# Swaps in an antibody Fv against a DUF2442 protein

The starting design is an antibody Fv that sits across the strands of a DUF2442 domain-containing protein from Ignavibacteria, with VH also reaching a helix.

Target sequence: MPRLVSVKPNDSLKIFLRYEDGVEGHIDLSKTIDRNGFDELRDYSQFSKIYFDEHTDELCWPCGVRMCTNALYRQVSLLSLMNRLKISIDNV

Starting design: VH: QVHLQQSGAELMKPGASVKISCKATGYTFTRYAIEWVKQRPGHGLEWLGEIRPSNGDAHYNEKFKGKATFTTDTSSNTAYMQLSSLTSEDSAVYYCSREEYLDGSSYWGQGTSVTVSS VL: DIVMTQATPSIPVTPGESVSISCRSNKSLITFRGINLLYWFLQRPGQSPRLLIFRASSRASGVPDRFSGSGSGTAFTLRISRVEAADVGIYFCLQDAEFPETFGAGTKLELK

Numbering runs sequentially along each chain, not by an antibody scheme. In CDR-L1, VL T31, F32, R33 and I35 gather around target V5. In CDR-L3, VL D96 forms salt bridges with target K8 and R18. CDR-H3 lies against target R18, CDR-H2 makes polar contacts with target K14, E24, H26 and N83, and CDR-H1 meets the helix at target R84 and I87.

All structures and binding effects here are computed, not measured.

1. Q: What does VH N55D do to the starting design? A: It is predicted to weaken binding. The CDR-H2 asparagine has no lasting contact, and the aspartate only grazes target N83. Next door, VH S54 loses its hydrogen bond to that residue, which may account for the cost.

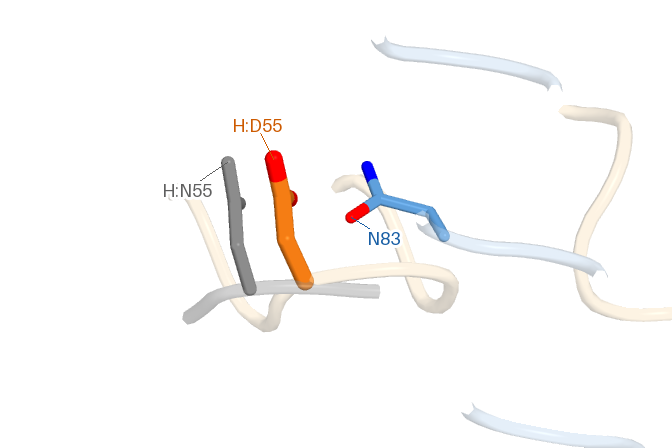
VH N55D beside target N83, with the old side chain gray, the new one orange and the target blue. Here and below, any dashes link polar atoms that lie close in one sampled model; a bond that most other predictions lack is treated as absent in the text.

2. Q: How does VH S54A + VH L102S fare? A: The pair is predicted to bind worse. Alanine in CDR-H2 lacks the hydroxyl for a hydrogen bond to target N83, and serine in CDR-H3 gives up the leucine's packing against target R18. Either loss could matter.

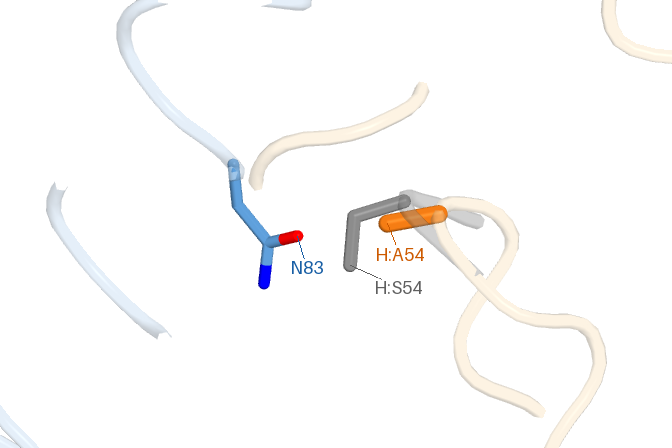
VH S54A beside target N83.

3. Q: What follows from VL F32Y + VL I35T? A: The modelled interaction gets much weaker. Both original CDR-L1 residues rest on target V5, and the phenylalanine also covers target L4, S6 and F52. The variant cannot be placed reliably, so it is only an inference that hydroxyls suit this largely nonpolar patch poorly.

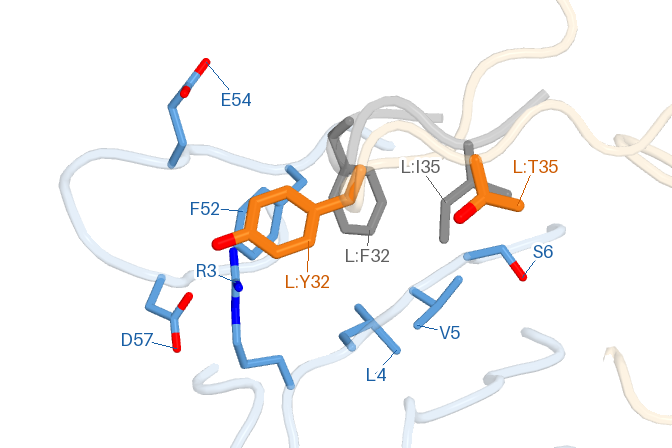
VL F32Y + VL I35T overlaid on the earlier pose, near target L4, V5, S6 and F52.

4. Q: What about VL F32P + VL R33F + VL E98V? A: These swaps are predicted to destabilize the complex greatly. They remove the ring at VL 32 and the arginine that pairs with target D57, while the CDR-L3 glutamate only skims target K8. Proline may also distort CDR-L1, but no dependable structure emerges to show this.

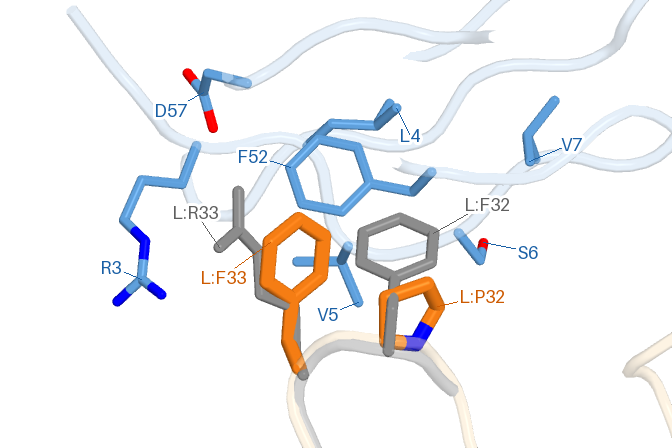
VL F32P + VL R33F overlaid on the earlier pose, near target R3, V5, F52 and D57.

5. Q: How does VH Y101L + VL I35Q + VL F99I compare with the start? A: It is predicted to bind far worse, and its placement is uncertain. VH Y101 lies against target R18, VL I35 against target V5, and VL F99 across target K8, N10, F16 and H26. Losing broad rings and adding polarity probably erodes this packing.

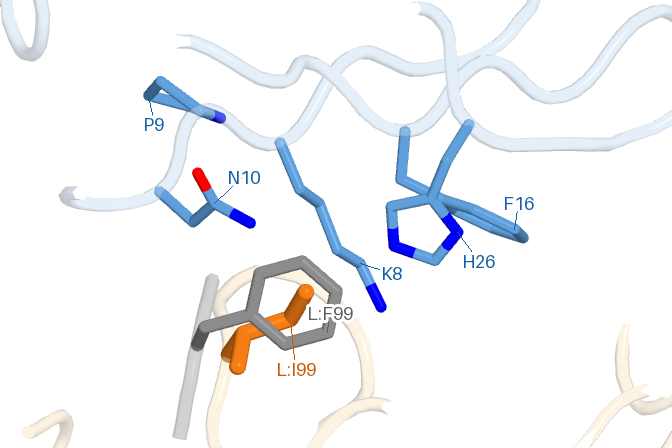
VL F99I among target K8, P9, N10, F16 and H26.

6. Q: What follows from VH N55D + VH Y101F + VL F32W? A: The combination is predicted to strengthen binding and becomes the current lead. Tryptophan keeps the old ring's contacts, extends to target V7 and E54, and hydrogen-bonds to the backbone of target L4. VH F101 adds target V5 to its contact with R18, although VH L102 leaves that arginine. VH D55 makes no lasting contact and was unfavorable alone, so the aromatic swaps are the likelier contributors.

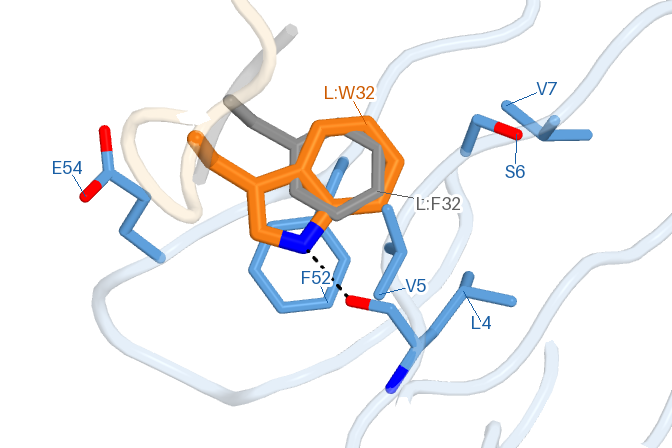
VL F32W among target L4, V5, S6, V7, F52 and E54.

7. Q: What does VH L102F + VL W32S + VL D96L do to the current lead? A: It is predicted to weaken binding severely. Serine is too small to replace the tryptophan's packing, and leucine cannot form salt bridges with target K8 and R18. VH L102, now against target D21 and G22, grows bulkier too. No reliable placement results, and the effects cannot be separated.

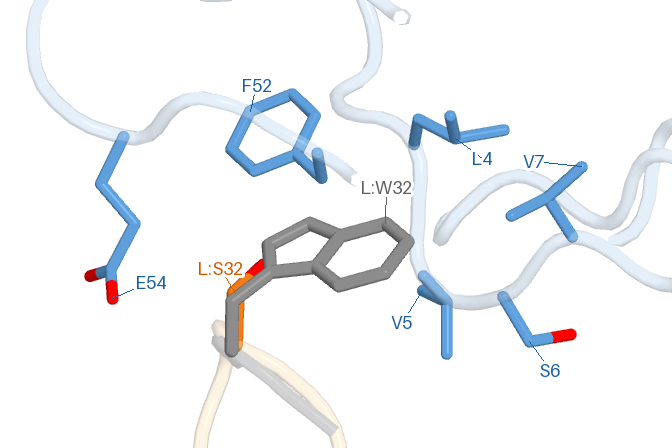
VL W32S overlaid on the earlier pose, near target L4, V5, V7 and F52.

8. Q: How does VH F101Y + VL I30P + VL W32F fare? A: The modelled interaction gets far weaker, with no trustworthy arrangement. The aromatic positions revert to residues that made narrower contacts. Yet the trial 1 variant could be placed, and this one differs from it only by VL I30P. Since VL I30 has no lasting target contact, proline probably disturbs the shape of CDR-L1.

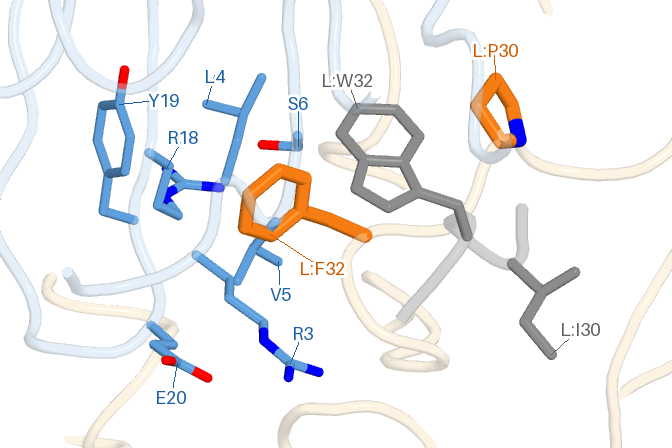
VL I30P + VL W32F overlaid on the earlier pose, near target L4, V5, S6 and R18.

9. Q: What is the effect of VL L37E? A: It is predicted to destabilize the complex sharply. This CDR-L1 leucine only brushes target S6 and R18, and the variant's position is unresolved, so contacts do not explain the result. A charge may be costly to bury here, even near an arginine.

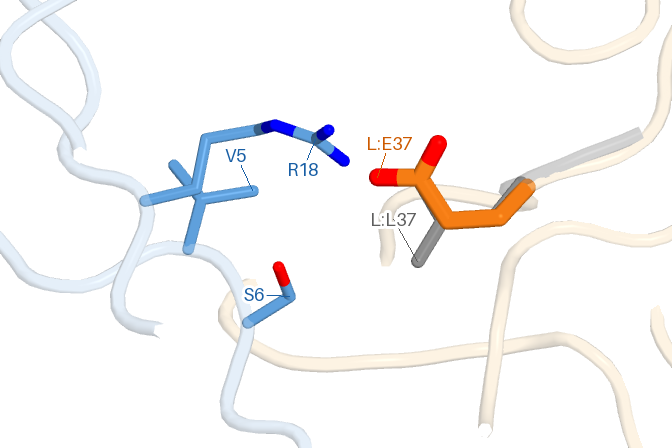
VL L37E overlaid on the earlier pose, near target V5, S6 and R18.

10. Q: What about VH T28N + VL T31S + VL A97G? A: This variant is predicted to bind much worse. VL S31 keeps the hydrogen bond to the backbone of target V5 but, lacking threonine's methyl, loses the packing there. VH N28 drops a faint contact with target I87, and VL G97 grazes target V7 and K8 as alanine does. VH F101 also comes off target R18, so small losses may be adding up.

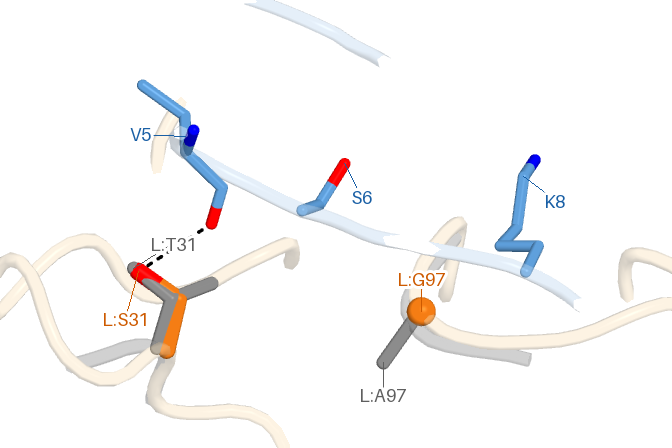
VL T31S + VL A97G near target V5, S6 and K8.

11. Q: What follows from VH E50N + VH R52H? A: The pair is predicted to weaken binding greatly. In CDR-H2, asparagine loses the glutamate's hydrogen bond to target H26, while histidine trades the arginine's light touch on that residue for one on target E24. VL F99 also leaves target H26, and CDR-L1 loosens on target V5, suggesting that the disturbance spreads between chains.

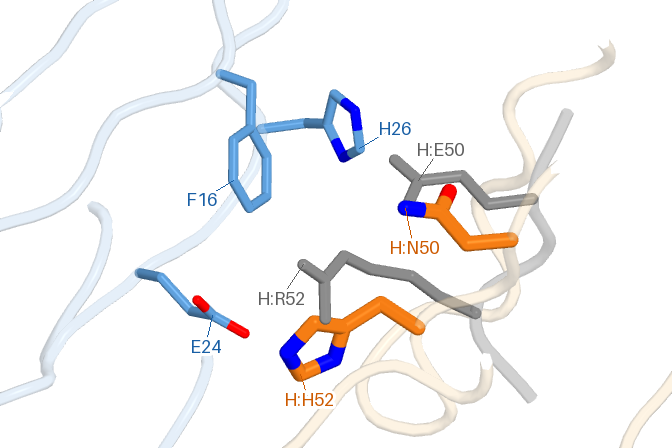
VH E50N + VH R52H near target F16, E24 and H26.

12. Q: How does VL T31E fare? A: The modelled interaction becomes much weaker, and the Fv sits differently. Threonine hydrogen-bonds to and nestles against target V5, whereas glutamate ends up against target L81. The original site apparently cannot accommodate a long, charged side chain.

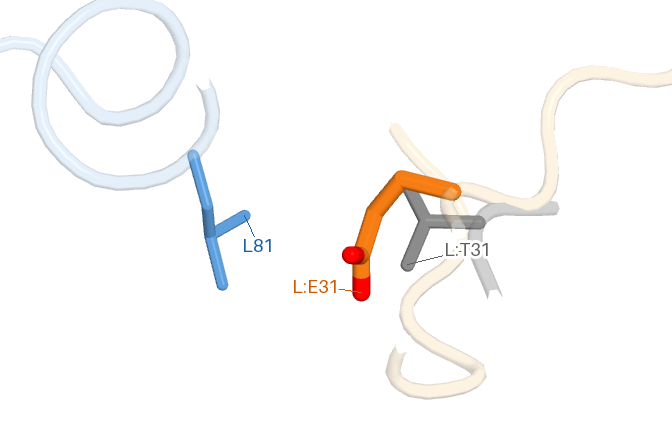
VL T31E beside target L81, with the old binder overlaid on the new pose.

13. Q: What does VH R52N + VL D96W do? A: It is predicted to destabilize the complex severely, leaving no credible placement. VH R52 only skims target H26 in the current lead, whereas VL D96 pairs with target K8 and R18. Replacing that charge with a bulky ring is the likelier cause.

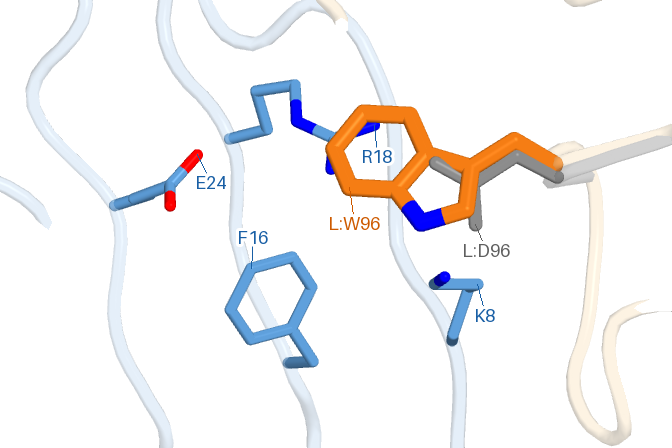
VL D96W overlaid on the earlier pose, near target K8, F16, R18 and E24.

14. Q: What is the effect of VL T31I? A: The variant is predicted to bind far worse and cannot be positioned with certainty. Isoleucine is branched like threonine but has no hydroxyl for the backbone of target V5. Taken with the serine and glutamate variants, this suggests that the site favors a compact residue offering both hydroxyl and methyl.

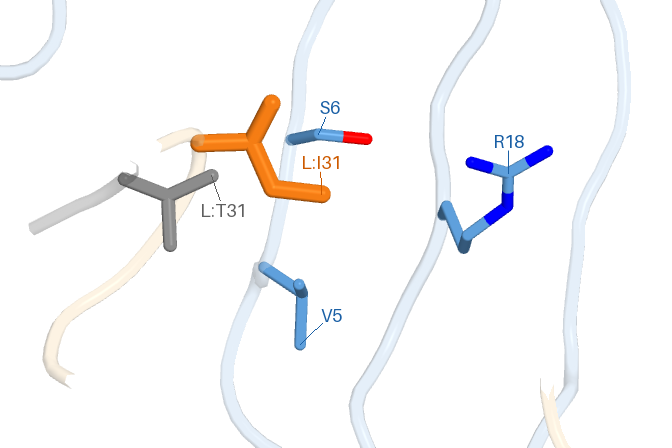
VL T31I overlaid on the earlier pose, near target V5, S6 and R18.

15. Q: What about VH F101Y alone? A: It is predicted to weaken binding. Phenylalanine rests against target V5 and R18, while tyrosine only grazes the arginine. The added hydroxyl probably keeps the ring from settling, which supports a share for VH Y101F in the gain of trial 6.

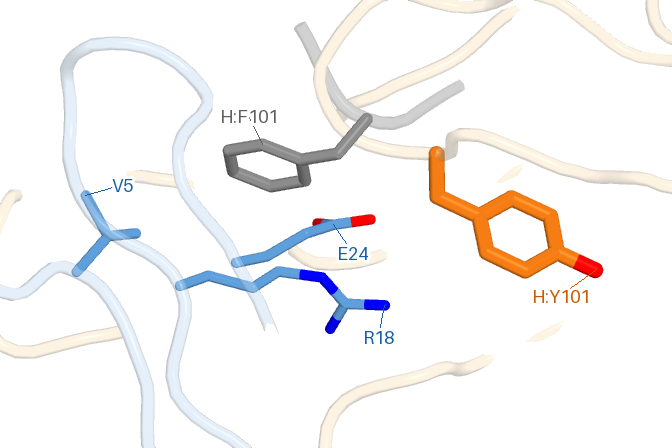
VH F101Y near target V5, R18 and E24.

16. Q: How does VH R31D fare? A: It is predicted to stabilize the complex and joins the current lead. The CDR-H1 arginine lies against target R84, positive beside positive, whereas aspartate forms a salt bridge with it. Turning repulsion into attraction is the likely reason. Elsewhere, framework VH T74 gains packing with target I87, and VH S54 eases off target N83.

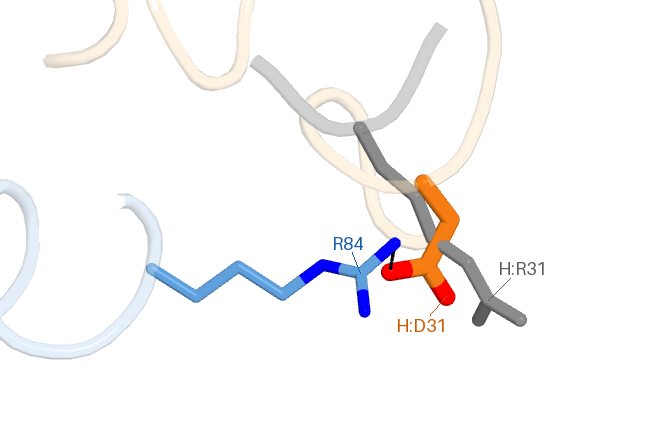
VH R31D beside target R84.

17. Q: What does VL D96S do? A: The modelled interaction gets far weaker. Serine hydrogen-bonds to target K8, but the salt bridges to target K8 and R18 disappear. A neutral polar group seems a poor substitute for negative charge here, consistent with the leucine and tryptophan variants.

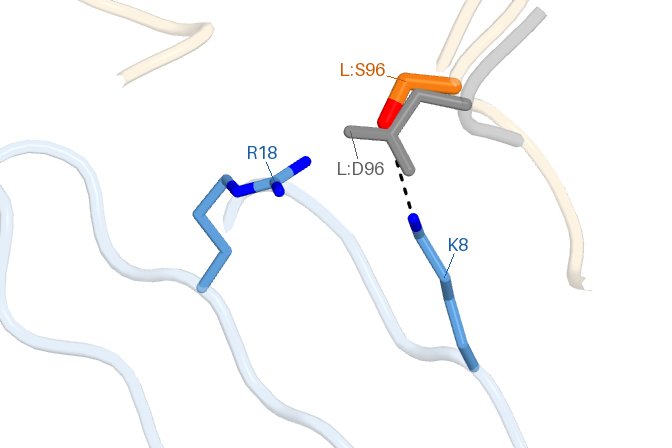
VL D96S near target K8 and R18.

18. Q: What follows from VH T30A + VH S54G? A: The pair is predicted to bind better and is carried forward. Alanine gives up threonine's packing against target I87, and glycine, like the serine, only brushes target N83 and I87. However, VH P53 and D55 gain backbone hydrogen bonds to target N83. Smaller residues may let the loops settle against the helix, though neither swap is tested alone.

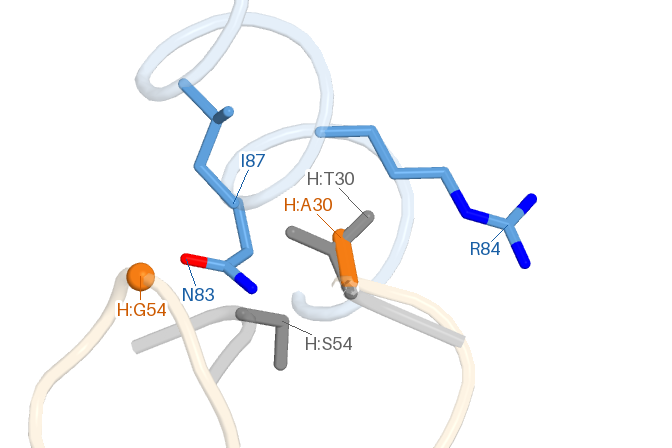
VH T30A + VH S54G near target N83, R84 and I87.

The best design overall comes from trial 18 and is predicted to bind far better than the start. It carries VH T30A + VH R31D + VH S54G + VH N55D + VH Y101F + VL F32W.

Final design: VH: QVHLQQSGAELMKPGASVKISCKATGYTFADYAIEWVKQRPGHGLEWLGEIRPGDGDAHYNEKFKGKATFTTDTSSNTAYMQLSSLTSEDSAVYYCSREEFLDGSSYWGQGTSVTVSS VL: DIVMTQATPSIPVTPGESVSISCRSNKSLITWRGINLLYWFLQRPGQSPRLLIFRASSRASGVPDRFSGSGSGTAFTLRISRVEAADVGIYFCLQDAEFPETFGAGTKLELK

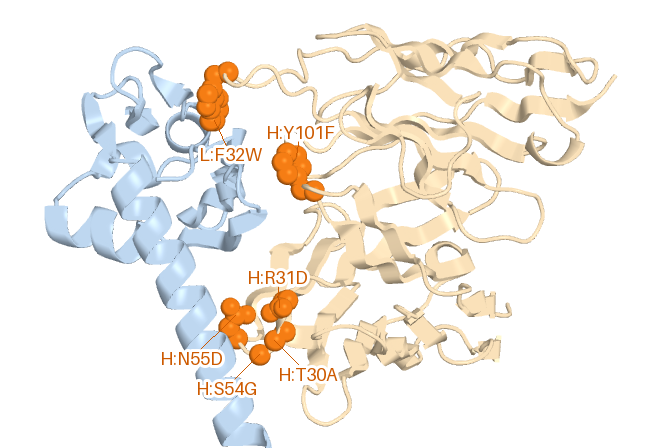
The whole final complex, with the target pale blue, the binder pale orange and side chains that differ from the start as orange spheres.

## What this target wants from a binder

Around target V5 and F52, the predictions favor close packing combined with hydrogen bonds to the target backbone: threonine at VL 31, tryptophan at VL 32 and phenylalanine at VH 101. They favor aspartate opposite the target's positive charges, at VL 96 for K8 and R18 and at VH 31 for R84. Beside the helix, they prefer alanine at VH 30 together with glycine at VH 54.

VL R33, VL I35, VL F99 and VH E50 also look worth keeping, although they were changed only in combinations. The predictions argue against proline in CDR-L1, glutamate at VL 37, a larger residue at VL 31, a ring hydroxyl at VH 101 and loss of the negative charge at VL 96.